Client: The target is 2-aminomuconate deaminase from Planctomycetota, possibly just one domain: MNDHVTDSERAPEPVGPYPHARRAGEFIFLSGVGPRSRGTKEIPGVTLSEDGNIVDYCIETQCRSCFENVQKVVEDAGAHWNEVVDVAVYLTDMKKDFAVFNRVYEEYFGEIRPCRTTVEVGALPTPIAVELKVIVHAPRG

The starting binder is a nanobody, numbered sequentially rather than by an antibody scheme: EVQLVESGGGLVQAGESLRLSCAASGSIGSIIYMGWYRQPPGKQREGVAAIFRSGSTDYAESVKGRFAISKANAKNTVYLQMNSLRPEDTAVYYCKVFSTRGSYWGQGTQVTVSS

Backbone model:
């Protein structure tokens, strides 16, 4: 119904009442994006206990899944990859994961070089180790 | 300028196979993924399959287990192997490339599956 809202059919289903992206003027704001595939609750690169707690994970696998989900949402919102201008990165274990995260991040974002902030957080809403908040600048023509 | 060249479409009977290919050229930027969409008669264009630079693949539910997407990195070429074809797979199939510089579409190739 709303041309300013993106509900991607390729990115993982939202875990709450929000769209994948929302346009305001020339800017498009993505909701937080984490690793996961559409149509499943399975999270790439994680091993969970019977209680759903993280036993182990591969940050590289999670980053690749997460970054490719961002790419799907950016395209579905009608934008180009090089229009990504700002990225907030949320890690759950900065000391353990930053070096690998940063290497994989360069593979996906190194050519387009958006602004970036990277912080450690206590938890994320699903059993994941990385999540991105992304802003796009997509002029209307 | 960017050019996507599709080939491999045609008329086949249900149960048969086809292989589509698409080669990308021109000032396309760094390719993020390549893939296929299709437009069935009288319907909206829909996604079929995509393959990312990493090798990760996505498929529409209606084609999982029957279609396989692959790529030849050195040739900027994507392939779609379509097995066990059904009349509902009849559509114009479009090559799609998403890159750092934009989204690009081929001109389409007709696939017709007779019962």
């Amino acid at each position: 119904m709303n041309d300013h809202v993106t509900d991607s059919e390729r990115a993982p289903e939202p875990v709450g009442p929000y769209p994948h992206a929302r346009r305001a003027g020339e800017f498009i704001f993505l909701s937080g994006v984490g690793p996961r595939s559409r149509g499943t609750k399975e999270i790439p690169g994680v091993t969970l206990s019977e209680d759903g707690n993280i036993v182990d994970y591969c940050i590289e696998t999670q980053c690749r899944s997460c970054f490719e989900n961002v790419q799907k949402v950016v395209e579905d919102a009608g934008a180009h990859w090089n229009e990504v201008v700002d990225v907030a990165v949320y890690l759950t274990d900065m000391k353990k994961d930053f070096a690998v995260f940063n290497r994989v991040y360069e593979e996906y974002f190194g050519e387009i070089r958006p602004c970036r902030t990277t912080v450690e957080v206590g938890a994320l809403p699903t059993p994941i180790a990385v999540e991105l908040k992304v802003i796009v600048h997509a002029p209307r023509g | 300028e960017v050019q996507l060249v599709e080939s491999g479409g045609g008329l086949v009977q249900a149960g048969e196979s086809l292989r589509l290919s698409c080669a990308a050229s021109g000032s396309i930027g760094s390719i993020i993924y390549m893939g296929w969409y299709r437009q069935p008669p009288g319907k909206q264009r829909e996604g079929v399959a995509a393959i990312f630079r990493s090798g990760s693949t996505d498929y529409a539910e209606s084609v999982k287990g029957r279609f396989a997407i692959s790529k030849a990195n050195a040739k900027n070429t994507v392939y779609l192997q379509m097995n066990s074809l059904r009349p509902e797979d009849t559509a114009v199939y479009y090559c799609k490339v998403f890159s750092t510089r934009g989204s690009y579409w081929g001109q389409g190739t007709q696939v017709t599956v007779s019962s």

Where does it sit?

Consultant: On a largely helical, acidic patch including the target's Glu68, Gln71, Glu75, Trp81 and Glu111, which all three binder CDR loops reach. Every structure and binding effect here is computed, and none is measured.

Client: In the binder, what about Ser30 to Tyr, Ser56 to Tyr and Asp58 to Glu? The serines hydrogen-bond to target Glu111 and Glu68 respectively, and Asp58 pairs with target Lys72.

Consultant: The variant is predicted to stabilize the complex and becomes the running best. The pose shifts: Tyr30 bonds to and lies against Glu111, Tyr56 reaches target Glu60, Arg64 and Glu107, and Glu58 forms a salt bridge with Arg64. Binder Phe52 settles onto target Glu107 and Tyr108, while binder Tyr33 trades target Arg10 and Glu75 for Glu68. The gain may reflect this repositioning more than any one replacement.

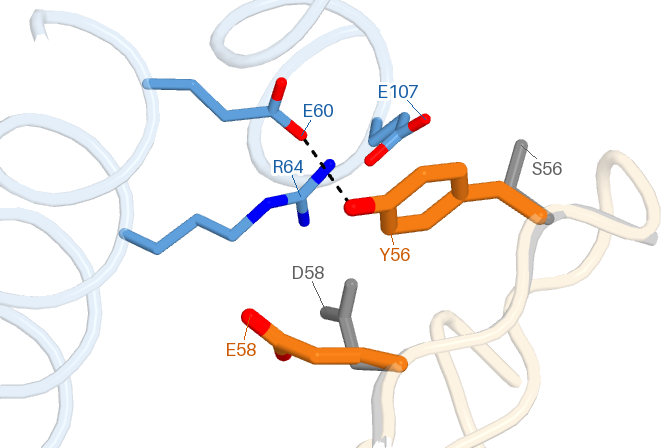
Ser56 to Tyr and Asp58 to Glu near target Glu60, Arg64 and Glu107, with the old binder overlaid on the new pose, old side chains gray, new ones orange and target residues blue. Each close-up shows one of several predicted models, with close polar atoms joined by dashes; a bond that most other predictions lack is treated as absent in the text.

Client: Building on that, Ile32 to Tyr, Thr100 to Ile and Gly102 to Glu? Ile32 rests on target Trp81, which Gly102 grazes. Thr100, in CDR3, makes backbone hydrogen bonds with target Trp81 and Asn82.

Consultant: Predicted binding is greatly reduced, and no reliable pose emerges. Added bulk near Trp81 or added negative charge could be responsible.

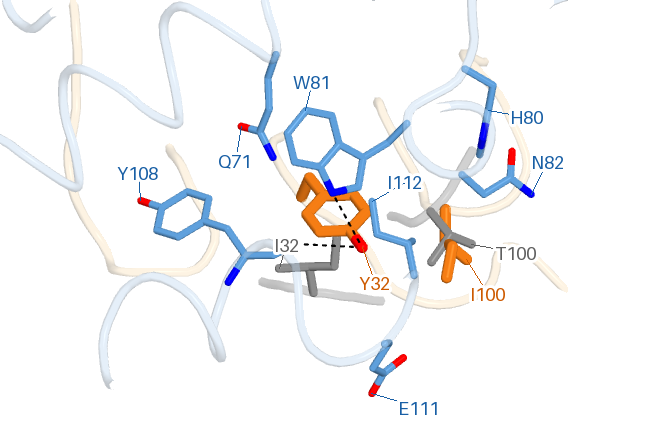
Thr100 to Ile and Ile32 to Tyr, with target Trp81, Asn82 and Ile112.

Client: Phe52 to His alone? That CDR2 ring lies against target Glu107 and Tyr108.

Consultant: It is inferior by the score. His52 keeps Tyr108 and hydrogen-bonds to target Arg64, but loses Glu107, and binder Glu58 ends up near the like-charged target Glu68. A smaller, more polar ring probably fills this spot less well.

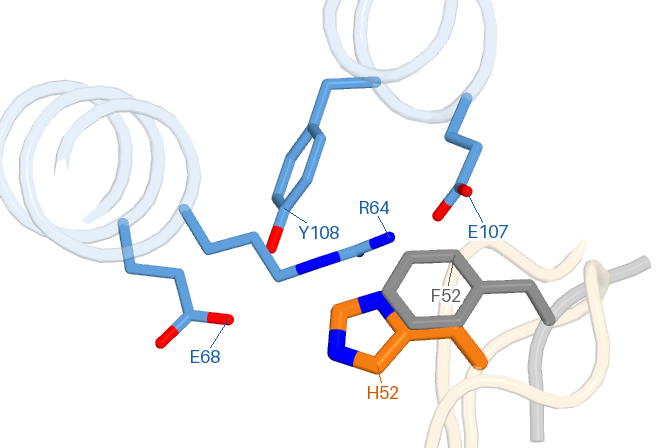
Phe52 to His, with target Arg64, Glu107 and Tyr108.

Client: Lys96 to Leu with Phe98 to Ile? Lys96 forms a salt bridge with target Glu68 and bonds to Gln71; Phe98 covers target Gln71 and Trp81.

Consultant: The calculation strongly disfavors the pair, leaving placement uncertain. Losing the charge pair, the aromatic face or both could explain it.

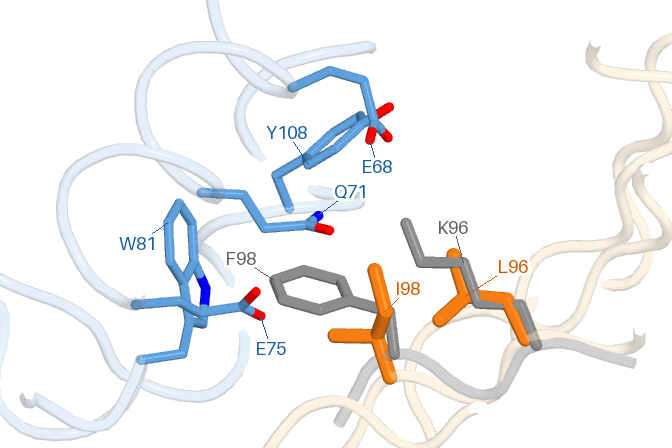
Phe98 to Ile and Lys96 to Leu, overlaid on the earlier pose, with target Glu68, Gln71 and Trp81.

Client: How does Phe52 to Ile fare at the contact with target Glu107 and Tyr108?

Consultant: It is predicted to destabilize the complex severely, with no dependable pose. Hydrophobicity alone seems insufficient; a flat ring probably matters.

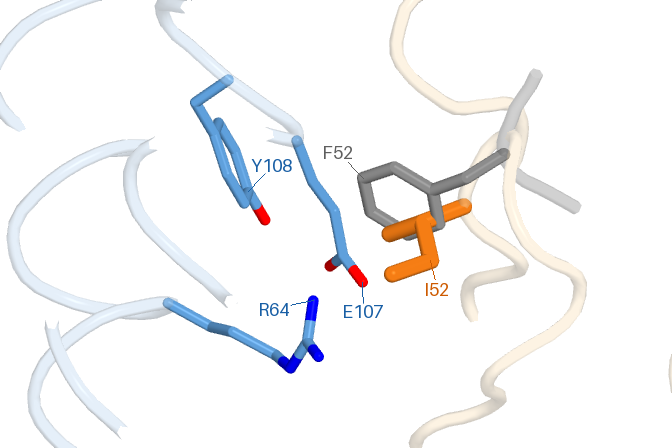
Phe52 to Ile, with target Glu107 and Tyr108.

Client: Ser54 to Thr, Tyr56 to Ser and Thr100 to Ile? Ser54 brushes target Glu107, Tyr56 spans target Glu60, Arg64 and Glu107, and Thr100 nestles against target Asn82, Glu111 and Ile112.

Consultant: This variant is far inferior by the score and cannot be placed confidently. Ile100 recurs from an earlier setback, but is never isolated.

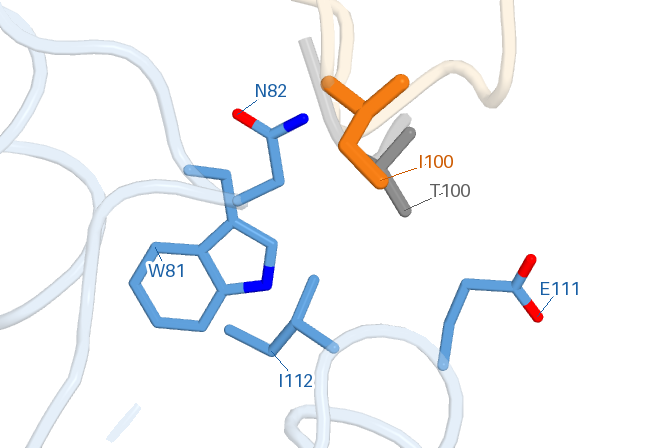
Thr100 to Ile, with target Trp81, Asn82, Glu111 and Ile112.

Client: Tyr33 to Asp, Phe98 to Tyr and Thr100 to Ser? Tyr33, in CDR1, bonds to target Glu68 and leans on Tyr108; the others flank target Trp81.

Consultant: Predicted binding is sharply reduced, and the pose is unresolved. Asp33 would bring negative charge toward Glu68, one plausible cause among three replacements.

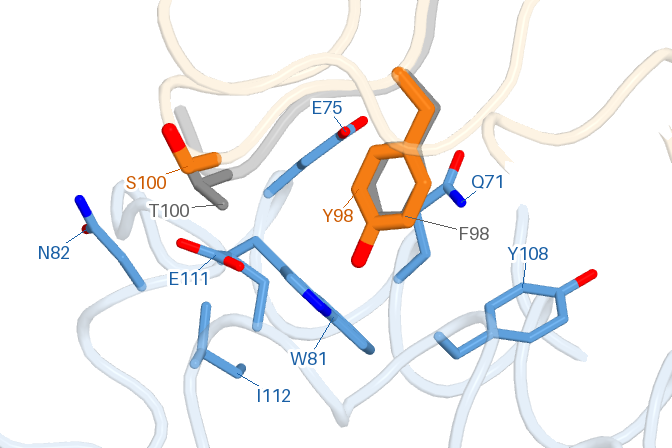
Phe98 to Tyr and Thr100 to Ser, overlaid on the earlier pose, with target Gln71, Trp81 and Asn82.

Client: And Phe52 to Glu, where the ring meets target Glu107 and Tyr108?

Consultant: It is heavily disfavored by the calculation, without a trustworthy pose. Glutamate removes the ring and would likely repel Glu107.

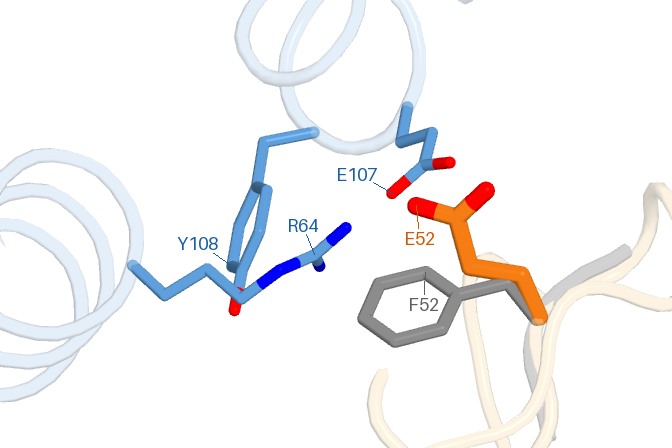
Phe52 to Glu, overlaid on the earlier pose, with target Glu107 and Tyr108.

Client: Tyr33 to Glu, Glu58 to Tyr and Thr100 to Val? The old residues bond to target Glu68, Arg64 and the Trp81–Asn82 backbone, respectively.

Consultant: The set is predicted to destabilize the complex greatly. Glu33 sits near Glu68, whose salt bridge with binder Lys96 disappears. Tyr58 finds no lasting partner, and Val100 keeps its backbone bond to Asn82 but not Trp81. Charge repulsion probably contributes.

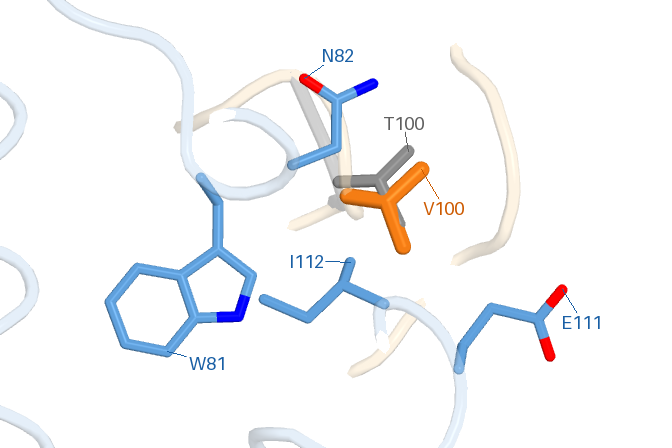
Thr100 to Val, with target Trp81, Asn82, Glu111 and Ile112.

Client: Tyr30 to Ala with Glu58 to Thr? Tyr30 bonds to target Glu111, and Glu58 pairs with target Arg64.

Consultant: Predicted binding is improved, making this the running best. Ala30 only skims Glu111 and Thr58 rests against Arg64, while binder Arg53 gains a salt bridge with Glu111. The smaller residue 30 may make room for it, and shedding an acid may suit this surface.

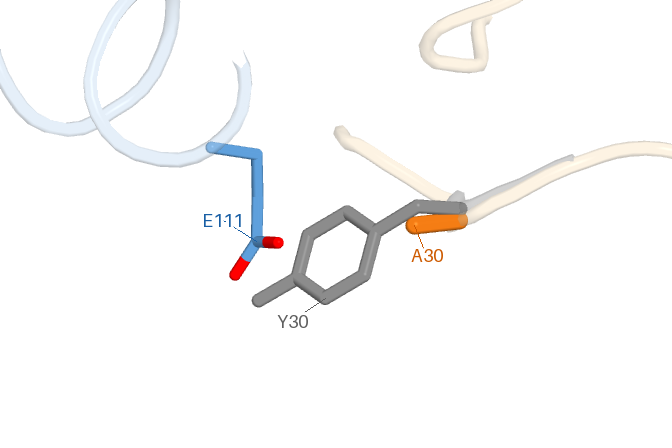
Tyr30 to Ala, with target Glu111.

Client: From there, Ala30 to Arg and Ser103 to Thr? Ala30 is just within reach of target Glu111; Ser103, in CDR3, hydrogen-bonds to target Gln71 and Glu75.

Consultant: The variant is much inferior by the score, although Arg30 forms a salt bridge with Glu111. Thr103 keeps both partners but loses its backbone bond to Glu75, and binder Lys96 releases Gln71. The added methyl may disturb that network, though Arg30 could also be responsible.

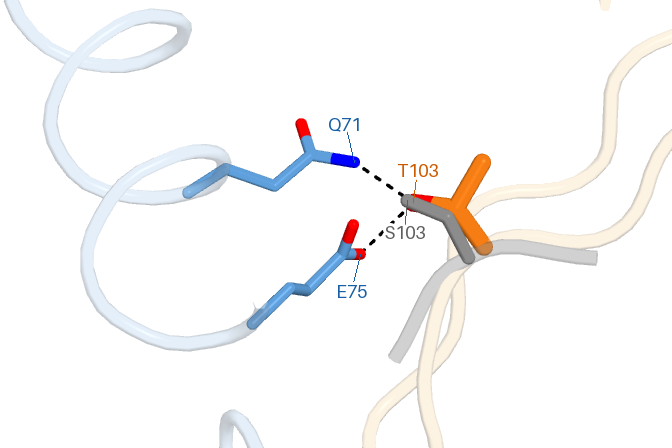
Ser103 to Thr, with target Gln71 and Glu75.

Client: Ile32 to Gly, Tyr56 to Phe and Ser103 to Lys? Ile32 touches target Trp81, Tyr56 bonds to target Glu60, and Ser103 to target Gln71 and Glu75.

Consultant: The calculation strongly disfavors them and settles on no clear pose. Glycine gives up side-chain packing and lysine may crowd its site, but their effects cannot be separated.

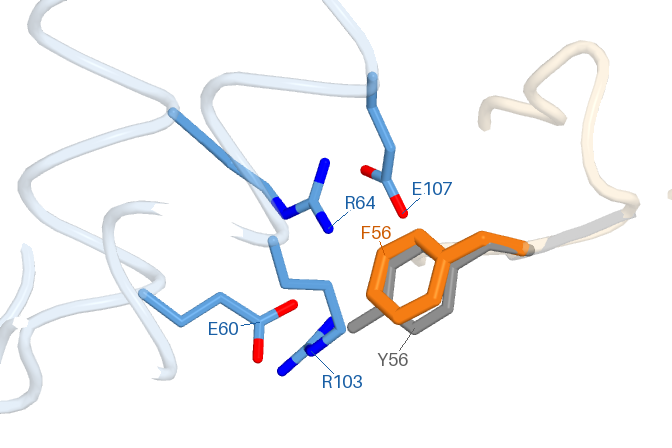
Tyr56 to Phe, overlaid on the earlier pose, with target Glu60, Arg64 and Glu107.

Client: Tyr56 to Ser by itself? The tyrosine bonds to target Glu60 and lies across Arg64 and Glu107.

Consultant: It is superior by the score, so the restored serine joins the running best. Ser56 makes only glancing contact with Glu107. The contacts do not explain the gain, but the tyrosine appears dispensable here.

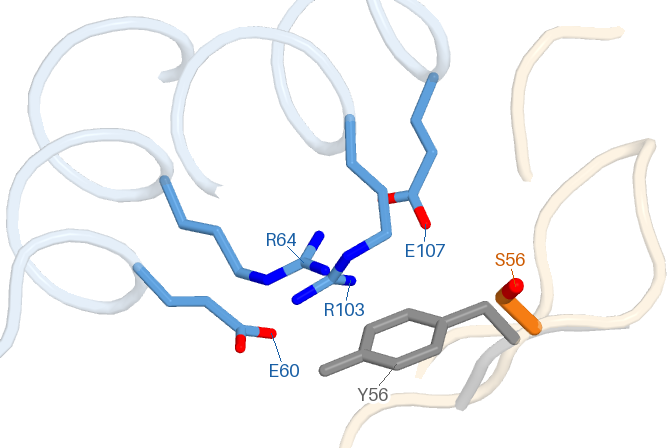
Tyr56 to Ser, with target Glu60, Arg64 and Glu107.

Client: Arg53 to Pro with Thr58 to Ala? Arg53 pairs with target Glu111, and Thr58 rests on target Arg64.

Consultant: Predicted binding is reduced. Ala58 still touches Arg64, but Pro53 has no steady partner. The lost salt bridge or a constrained CDR2 may outweigh new contacts from binder Ile32 and Tyr37.

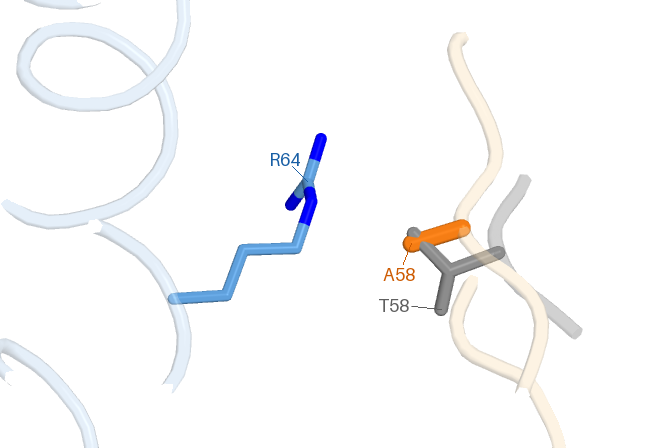
Thr58 to Ala, with target Arg64.

Client: Ile32 to Ala, Arg101 to Lys and Ser103 to Pro? Ile32 meets target Trp81, Arg101's backbone bonds to target His80, and Ser103 holds target Gln71 and Glu75.

Consultant: They are predicted to destabilize the complex markedly, and no convincing pose remains. Proline lacks both serine's hydroxyl and its backbone NH, which may contribute.

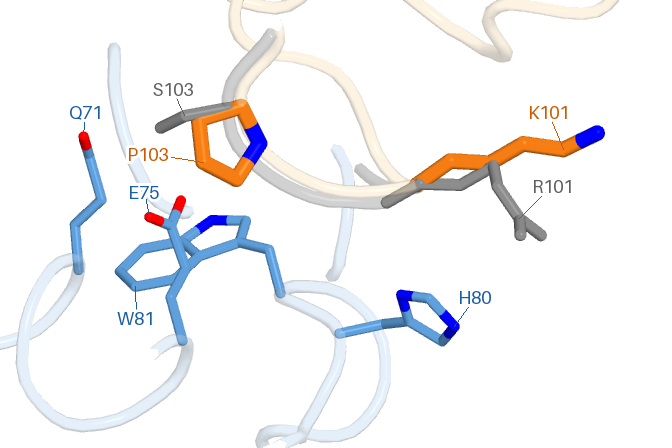
Ser103 to Pro and Arg101 to Lys, overlaid on the earlier pose, with target Gln71, Glu75 and His80.

Client: Ile32 to Leu, Phe52 to Asn and Arg53 to Tyr? The old residues contact target Trp81, Tyr108 and Glu111, respectively.

Consultant: This variant is far inferior by the score, with its placement in doubt. Removing both the ring at 52 and the charge at 53 is a likely reason.

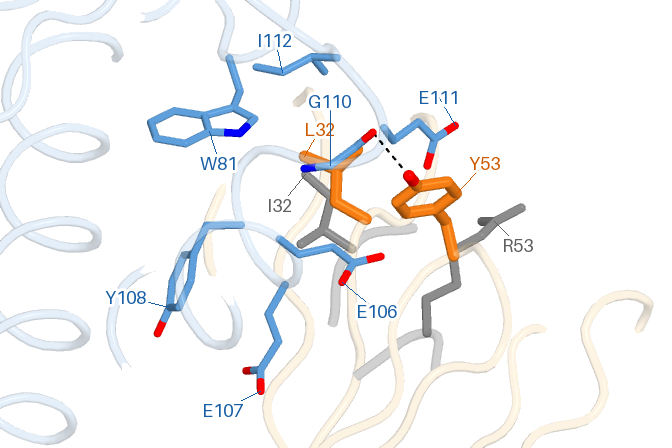
Ile32 to Leu and Arg53 to Tyr, with target Trp81, Tyr108 and Glu111.

Client: Ser103 to His alone, where serine bonds to target Gln71 and Glu75?

Consultant: It is strongly disfavored by the calculation. His103 touches both but bonds only to Gln71. Binder Lys96 loses target Glu68 and Gln71, and binder Tyr33 leaves target Tyr108. This position seems to need a small, unbranched hydrogen-bonding residue.

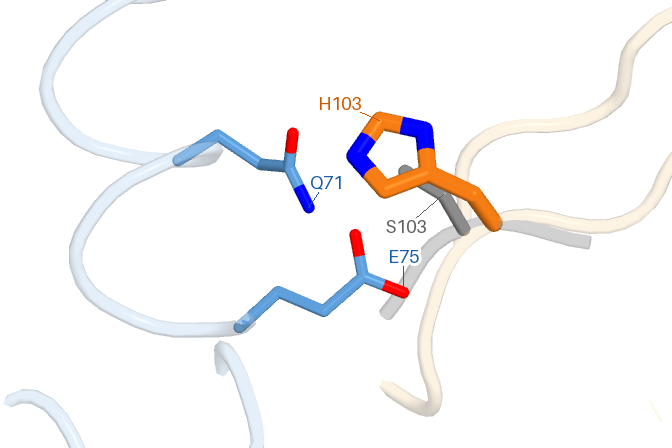
Ser103 to His, with target Gln71 and Glu75.

Client: Which design is best overall?

Consultant: The one with Ser56 restored, differing from the start only by Ser30 to Ala and Asp58 to Thr. Its predicted binding is greatly improved, and its modelled interface is confident: EVQLVESGGGLVQAGESLRLSCAASGSIGAIIYMGWYRQPPGKQREGVAAIFRSGSTTYAESVKGRFAISKANAKNTVYLQMNSLRPEDTAVYYCKVFSTRGSYWGQGTQVTVSS

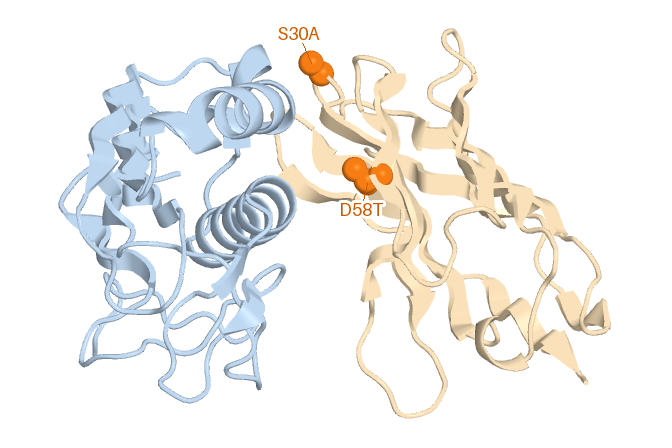
The final complex, with the target pale blue, the binder pale orange and side chains differing from the start as orange spheres.

Client: What does this target want from a binder?

Consultant: Single replacements give the clearest evidence: the predictions favor Phe52 against target Glu107 and Tyr108, Ser103 bonding to target Gln71 and Glu75, and serine over tyrosine at 56.

Combined replacements suggest keeping positive Lys96 and Arg53 opposite target Glu68 and Glu111, Tyr33's hydroxyl at target Glu68, and nonpolar Ile32 and Phe98 on target Trp81. Thr100 and Arg101 supply backbone bonds to the target's His80–Asn82 stretch, while small, neutral residues suit 30 and 58.

The predictions argue against acids at 33 or 52, losing the phenyl ring at 52 and enlarging 103. Extra contacts alone do not ensure better predicted binding.